# Fitting a nanobody to a Dabb family protein

An arginine juts from a helix of our target, a Dabb family protein from Eubacteriales, with hydrophobic side chains around it and a strand nearby. Here a nanobody is reshaped against that site. Nothing is measured in a lab: every structure and outcome is a computed prediction.

Target sequence: MMITHVVFFKMKSEALGKTGNENAQELAEKFQKISEKIPGVISTETGHNYNREERFYDMCLNQKFESKEALEKYLVHPLHLKVREFVFQVIDHRIVVDYEFH

Starting nanobody: EVQLVESGGGLVQAGESLRLSCAASGSLSKFDEVGWYRQPPGKQREGVAAIDRYGIPIYAESVKGRFAISKANAKNTVYLQMNSLRPEDTAVYYCKVEGRNYHYWGQGTQVTVSS

Predicted complex (target, then binder):
């Protein structure tokens, strides 16, 4: 069973001397880059919400994995841990949905 | 609903240590991440340390090497060991648990570090 991993991020308005928009763009690039290097990632899509009202989330991450085990290996991979450190500094909060598919 | 109660804050001198505790009313093993945040006087709340369900910690750069987060699932408690405290560590410290699409905050504990 393959896995879809979906995350919606609400960015801090400002962090690390950059706007939320700038940090969201950097975060998307970081996810794309590590996805090319970590085995078991089938695809990675990022989307920036064109609706900028405060009540909306700012960015979506949609990733597909070969298996639950591939997702688990990804989440603990050293490259992902570096991205997690960045996330910890730049986001306000996130929500996550994981589901199986064929 | 999970309730979180922080304890262990207080007034200390620079260079001293404190250990914060956050007791949860329910199982911590259900959450994706448990962490500590702080709000310095006149500043926005900032992340200090967090530990995920795999037991892997992350730290803000300003506290690496001085602070250590740990989790005792059997006690439903997360700890923050704070060593070599500095005046700039003065803040209200909050515990946070994060689930899939929800999160809960504690009410906070004051840490004051005098020079």

Numbering is sequential along each chain, not by an antibody scheme. Swaps are always in the binder, and each mutant is made from and compared with the incumbent, the best design so far.

## 1. Position 50

Problem: Alanine 50, in CDR2, rests against target Phe88. Is alanine 50 to tryptophan affinity-enhancing, affinity-reducing or neutral?

Solution: Sharply affinity-reducing, the prediction says. No reliable binding arrangement emerges, probably because the large ring cannot fit beside Phe88.

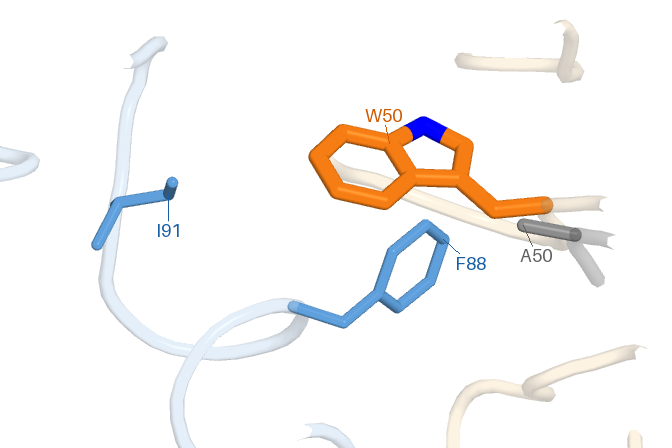
Alanine 50 to tryptophan, with the old side chain gray, the new one orange, and target Phe88 and Ile91 blue. Only one of the repeated predictions is pictured each time, with dashes for its possible hydrogen bonds; the discussion ignores those that don't recur across predictions.

## 2. Position 52

Problem: CDR2's aspartate 52 lies against target Arg84 in a salt bridge. What does aspartate 52 to leucine do to the complex?

Solution: It is predicted to weaken it. Leucine still touches Arg84, but the charge pairing goes, as do backbone hydrogen bonds from binder Ile56 and Arg100. These losses plausibly explain the drop.

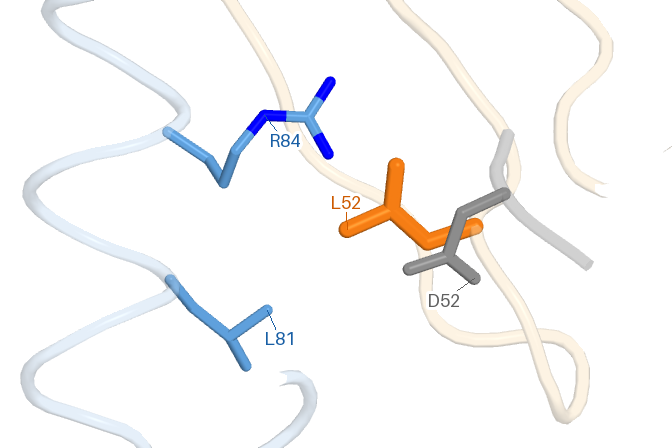
Aspartate 52 to leucine, with target Leu81 and Arg84.

## 3. Positions 52 and 53

Problem: Aspartate 52 pairs with target Arg84, while neighbouring arginine 53 has no stable partner. Is aspartate 52 to leucine plus arginine 53 to glutamate favourable?

Solution: Favourable in the model, and this becomes the incumbent. Leu52 touches Arg84, Glu53 forms a salt bridge with it, and hydrogen bonds appear to target Gln89, Asp92 and Arg94. Since leucine alone hurts, the glutamate makes the difference, probably by restoring negative charge beside Arg84.

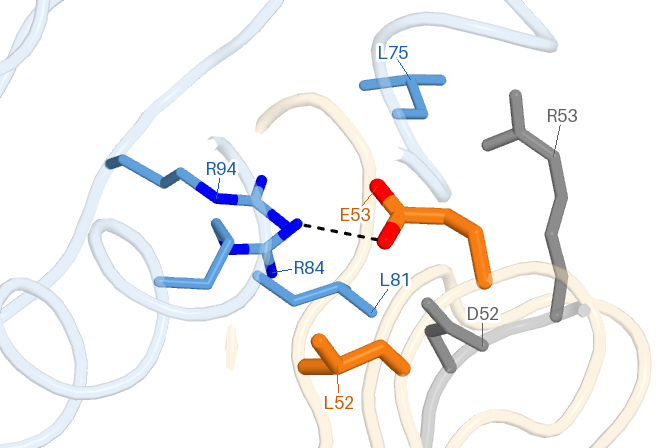
Aspartate 52 to leucine and arginine 53 to glutamate, with target Leu75, Leu81, Arg84 and Arg94.

## 4. Position 58

Problem: CDR2's isoleucine 58 leans on target Glu85 and Phe88. Does isoleucine 58 to leucine enhance or reduce affinity?

Solution: It reduces predicted affinity. Leucine meets target Arg84 and Glu85 but leaves Phe88, suggesting that branching matters for reaching the ring.

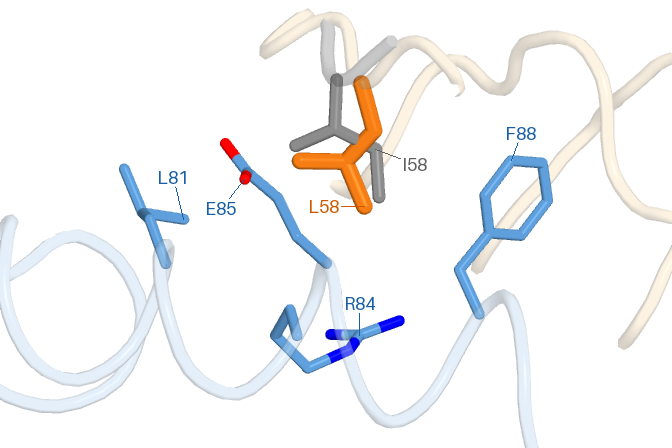
Isoleucine 58 to leucine, with target Leu81, Arg84, Glu85 and Phe88.

## 5. Position 98

Problem: CDR3's glutamate 98 hydrogen-bonds to the backbone of target Arg94. What does glutamate 98 to methionine do to the complex?

Solution: It strengthens the modelled complex and is kept. Methionine lies against Arg94, and binder Gly99 gains a backbone hydrogen bond to that residue. A flexible, nonpolar chain may suit the arginine's hydrocarbon stem.

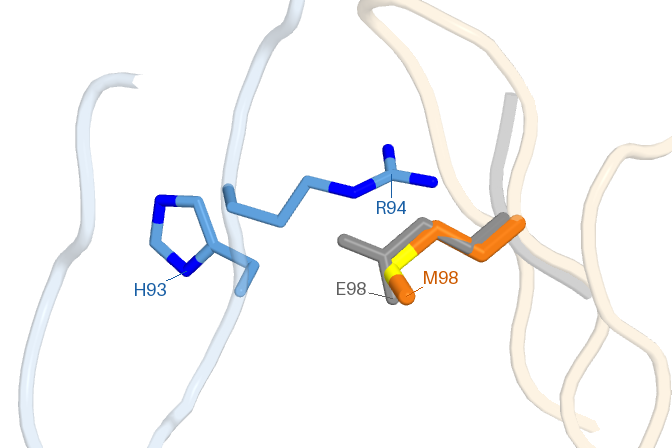
Glutamate 98 to methionine, with target His93 and Arg94.

## 6. Positions 52 and 101

Problem: Leucine 52 touches target Arg84, and CDR3's asparagine 101 touches target Ile95. Is leucine 52 to glutamate plus asparagine 101 to isoleucine favourable?

Solution: Strongly unfavourable, as computed. Glu52 stays against Arg84, but binder Glu53 loses its salt bridge, and Ile101 only grazes Ile95. Either swap could be responsible.

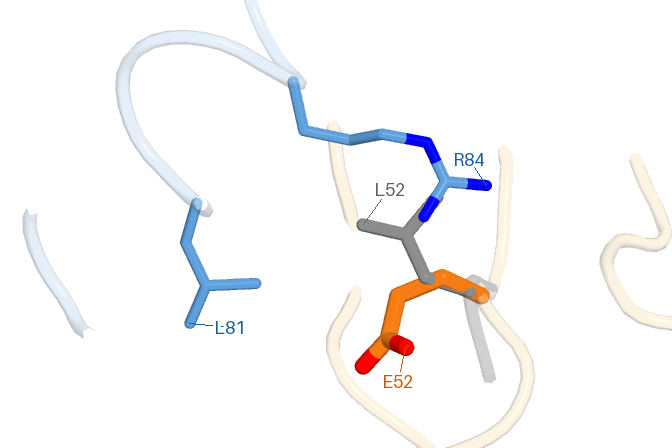
Leucine 52 to glutamate, with target Leu81 and Arg84.

## 7. Positions 53 and 101

Problem: Glutamate 53 pairs with target Arg84, and asparagine 101 meets target Ile95. How does glutamate 53 to arginine plus asparagine 101 to glutamine affect affinity?

Solution: Predicted affinity falls steeply. Arg53 merely brushes target Glu72 and Leu75, Gln101 has no lasting contact, and target Arg94 trades binder Asp32 for Glu33. Charge reversal near Arg84 is a plausible cause, though the swaps are not separated.

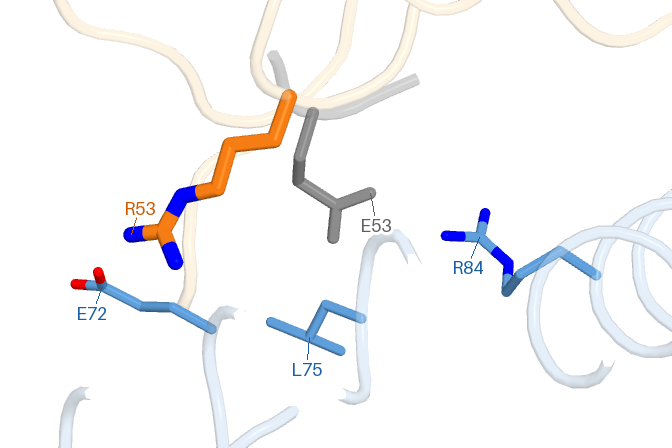
Glutamate 53 to arginine, with target Glu72, Leu75 and Arg84.

## 8. Position 32

Problem: CDR1's aspartate 32 forms a salt bridge with target Arg94. What does aspartate 32 to serine do to binding strength?

Solution: Modelled binding is far weaker. Serine hardly reaches Arg94, and binder Gly99 loses its hydrogen bond. Binder Glu33 pairs with Arg94 instead, apparently a poor substitute.

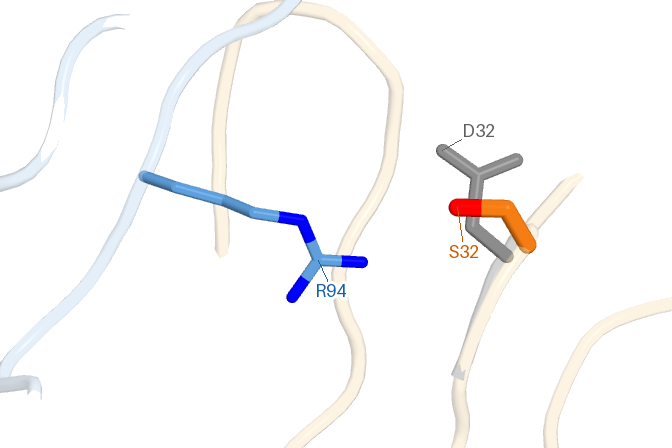
Aspartate 32 to serine, with target Arg94.

## 9. Position 99

Problem: CDR3's glycine 99 hydrogen-bonds through its backbone to target Arg94. Is glycine 99 to asparagine favourable or unfavourable?

Solution: Unfavourable, by prediction. Asn99 finds no consistent partner, and binder Asp32, Lys96 and Asn101 lose contacts along the target strand. The loop may need glycine's flexibility.

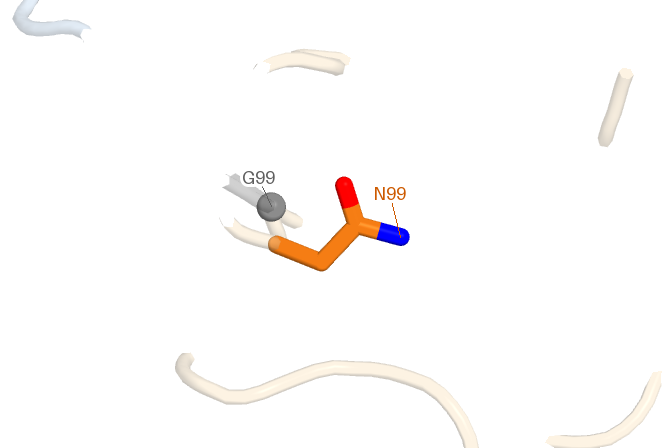
Glycine 99 to asparagine, with no target residue close enough to draw.

## 10. Positions 55 and 103

Problem: CDR2's glycine 55 has no stable contact, while CDR3's histidine 103 rests on target His93. Does glycine 55 to aspartate plus histidine 103 to tyrosine enhance or reduce affinity?

Solution: It enhances predicted affinity, and both swaps carry forward. Tyr103 stays on His93 and Asp55 remains unpartnered, so the contacts neither explain the gain nor assign it.

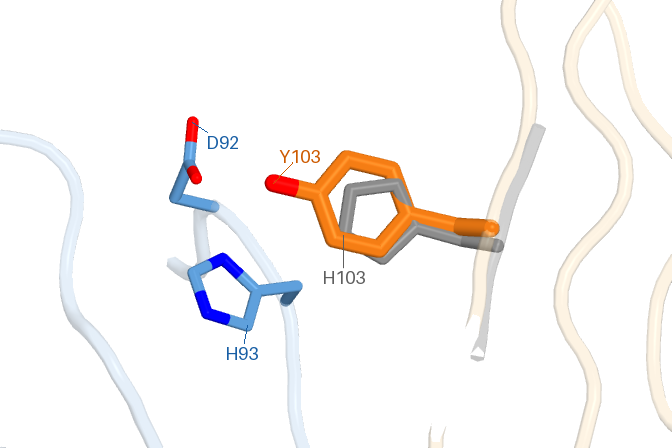
Histidine 103 to tyrosine, with target Asp92 and His93.

## 11. Positions 56 and 103

Problem: CDR2's isoleucine 56 covers target Val76 and Leu81, and tyrosine 103 meets target His93. What does isoleucine 56 to valine plus tyrosine 103 to leucine do to the complex?

Solution: It is expected to weaken it. Both positions keep their partners, but binder Lys96 loses its hydrogen bond to target Asp92. Either smaller side chain may fit less snugly.

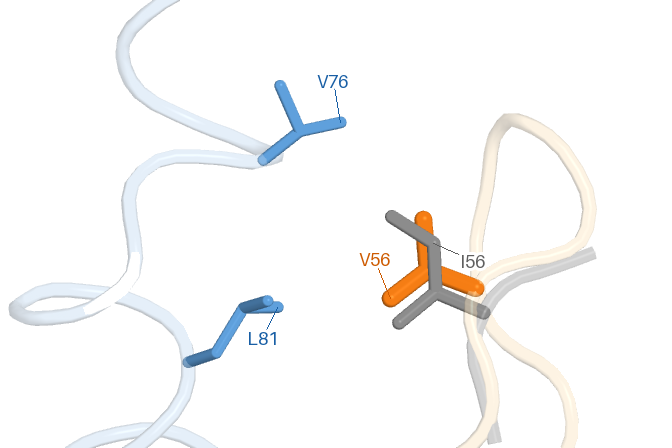
Isoleucine 56 to valine, with target Val76 and Leu81.

## 12. Position 30

Problem: CDR1's lysine 30 makes no lasting target contact. Is lysine 30 to arginine favourable or unfavourable?

Solution: Neither; the prediction looks neutral, and the incumbent stays. Arginine keeps the charge and likewise finds no partner.

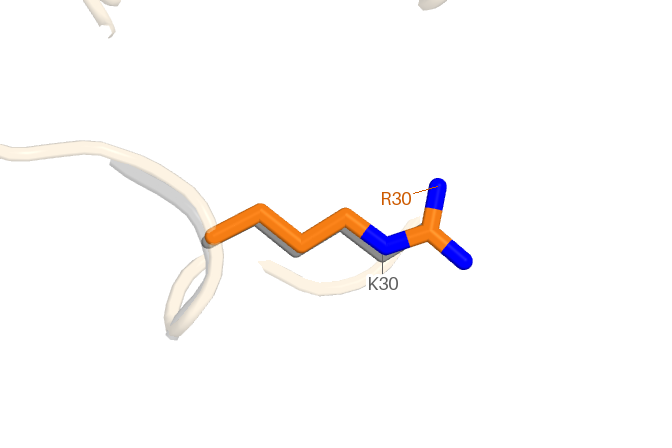
Lysine 30 to arginine, with no target residue close enough to draw.

## 13. Position 54

Problem: CDR2's tyrosine 54 lies across target Leu75 and Val76. Is tyrosine 54 to methionine affinity-enhancing, affinity-reducing or neutral?

Solution: Affinity-reducing in the model. Methionine keeps Val76 but misses Leu75, suggesting that a broad ring covers this patch better.

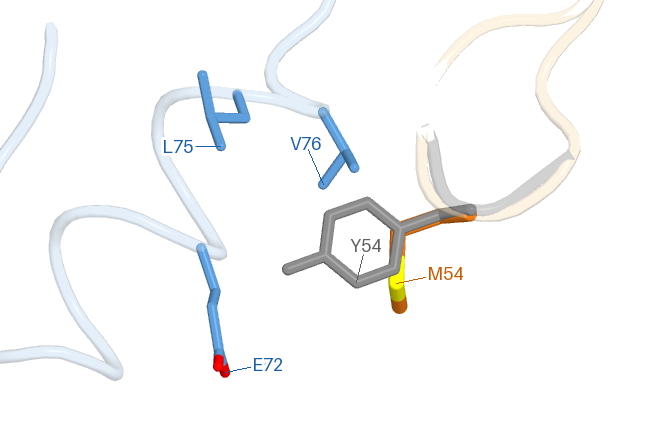
Tyrosine 54 to methionine, with target Glu72, Leu75 and Val76.

## 14. Positions 52 and 101

Problem: Leucine 52 contacts target Arg84, and asparagine 101 contacts target Ile95. What does leucine 52 to phenylalanine plus asparagine 101 to aspartate do to the complex?

Solution: It greatly weakens the predicted complex. Both new residues keep those partners, so the contacts do not explain the loss.

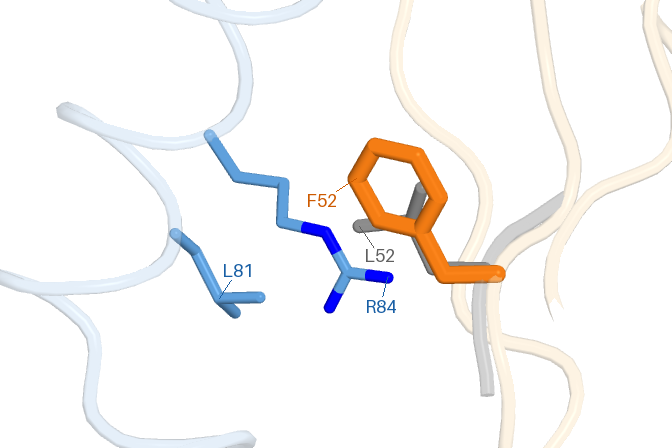
Leucine 52 to phenylalanine, with target Leu81 and Arg84.

## 15. Position 102

Problem: CDR3's tyrosine 102 has no regular target partner. Is tyrosine 102 to aspartate favourable or unfavourable?

Solution: Favourable, as computed, making this the incumbent. Aspartate has no regular partner either, so the contacts offer no reason.

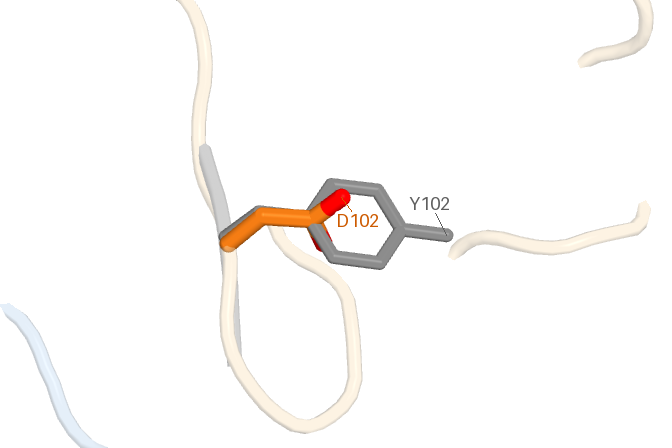
Tyrosine 102 to aspartate, with no target residue close enough to draw.

## 16. Position 33

Problem: CDR1's glutamate 33 forms a salt bridge with target Arg84. Does glutamate 33 to tryptophan enhance or reduce affinity?

Solution: It reduces predicted affinity. Tryptophan spreads over target Arg84, Val87 and Phe88, but the added packing apparently cannot repay the lost charge pair.

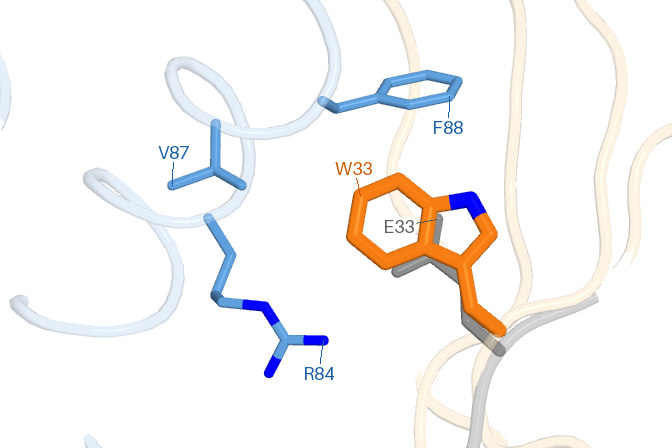
Glutamate 33 to tryptophan, with target Arg84, Val87 and Phe88.

## 17. Positions 58 and 100

Problem: Isoleucine 58 touches target Glu85 and Phe88. CDR3's arginine 100 lies against target Val96, bonds to it backbone to backbone, and pairs with target Asp98. What does isoleucine 58 to tyrosine plus arginine 100 to asparagine do to the complex?

Solution: The modelled complex is far weaker, and the nanobody sits differently. Tyr58 meets target Leu81, while Asn100 touches target His93 and hydrogen-bonds to the Arg94 backbone. Either added bulk or the lost strand anchor could drive the shift.

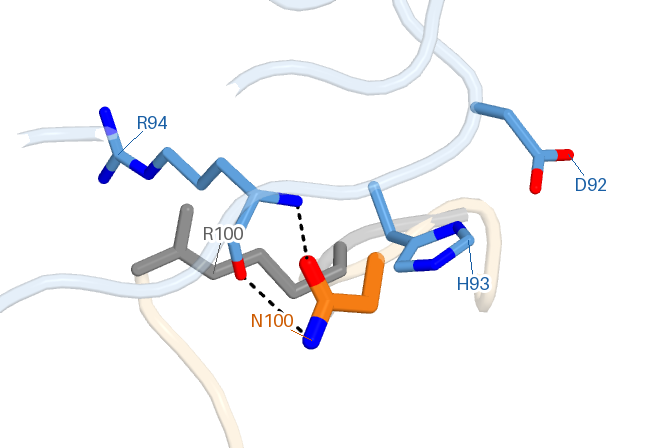
Arginine 100 to asparagine, with the old binder laid onto the new pose beside target Asp92, His93 and Arg94.

## What this target wants

The best design is mutant 15, predicted to bind far better than the start. It carries Leu52, Glu53, Asp55, Met98, Asp102 and Tyr103.

Final nanobody: EVQLVESGGGLVQAGESLRLSCAASGSLSKFDEVGWYRQPPGKQREGVAAILEYDIPIYAESVKGRFAISKANAKNTVYLQMNSLRPEDTAVYYCKVMGRNDYYWGQGTQVTVSS

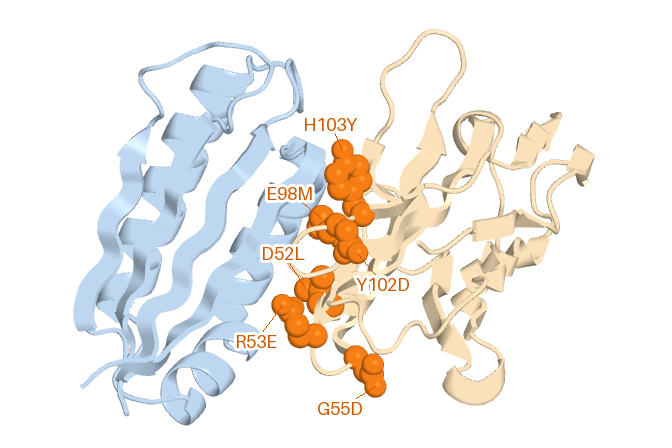
The final complex, with the target pale blue, the binder pale orange and side chains that differ from the start as orange spheres.

The predictions favor well-placed acids facing the target's arginines: binder Glu33 and Glu53 at Arg84, and Asp32 at Arg94. On the helical surface they favor closely fitted packing, with the binder's small Ala50 and branched Ile58 on target Phe88, aromatic Tyr54 across Leu75 and Val76, and Ile56 on Val76 and Leu81.

Along the strand, they favor the binder's nonpolar Met98 and flexible Gly99 at target Arg94. Binder Arg100, Asn101 and Tyr103 also line this strand, though, like Ile56, they change only in paired swaps. Aspartate is preferred over tyrosine at binder position 102, for reasons unclear.

The predictions argue against bulk at binder position 50, a side chain at 99, and giving up a salt bridge to either arginine, even in return for more packing.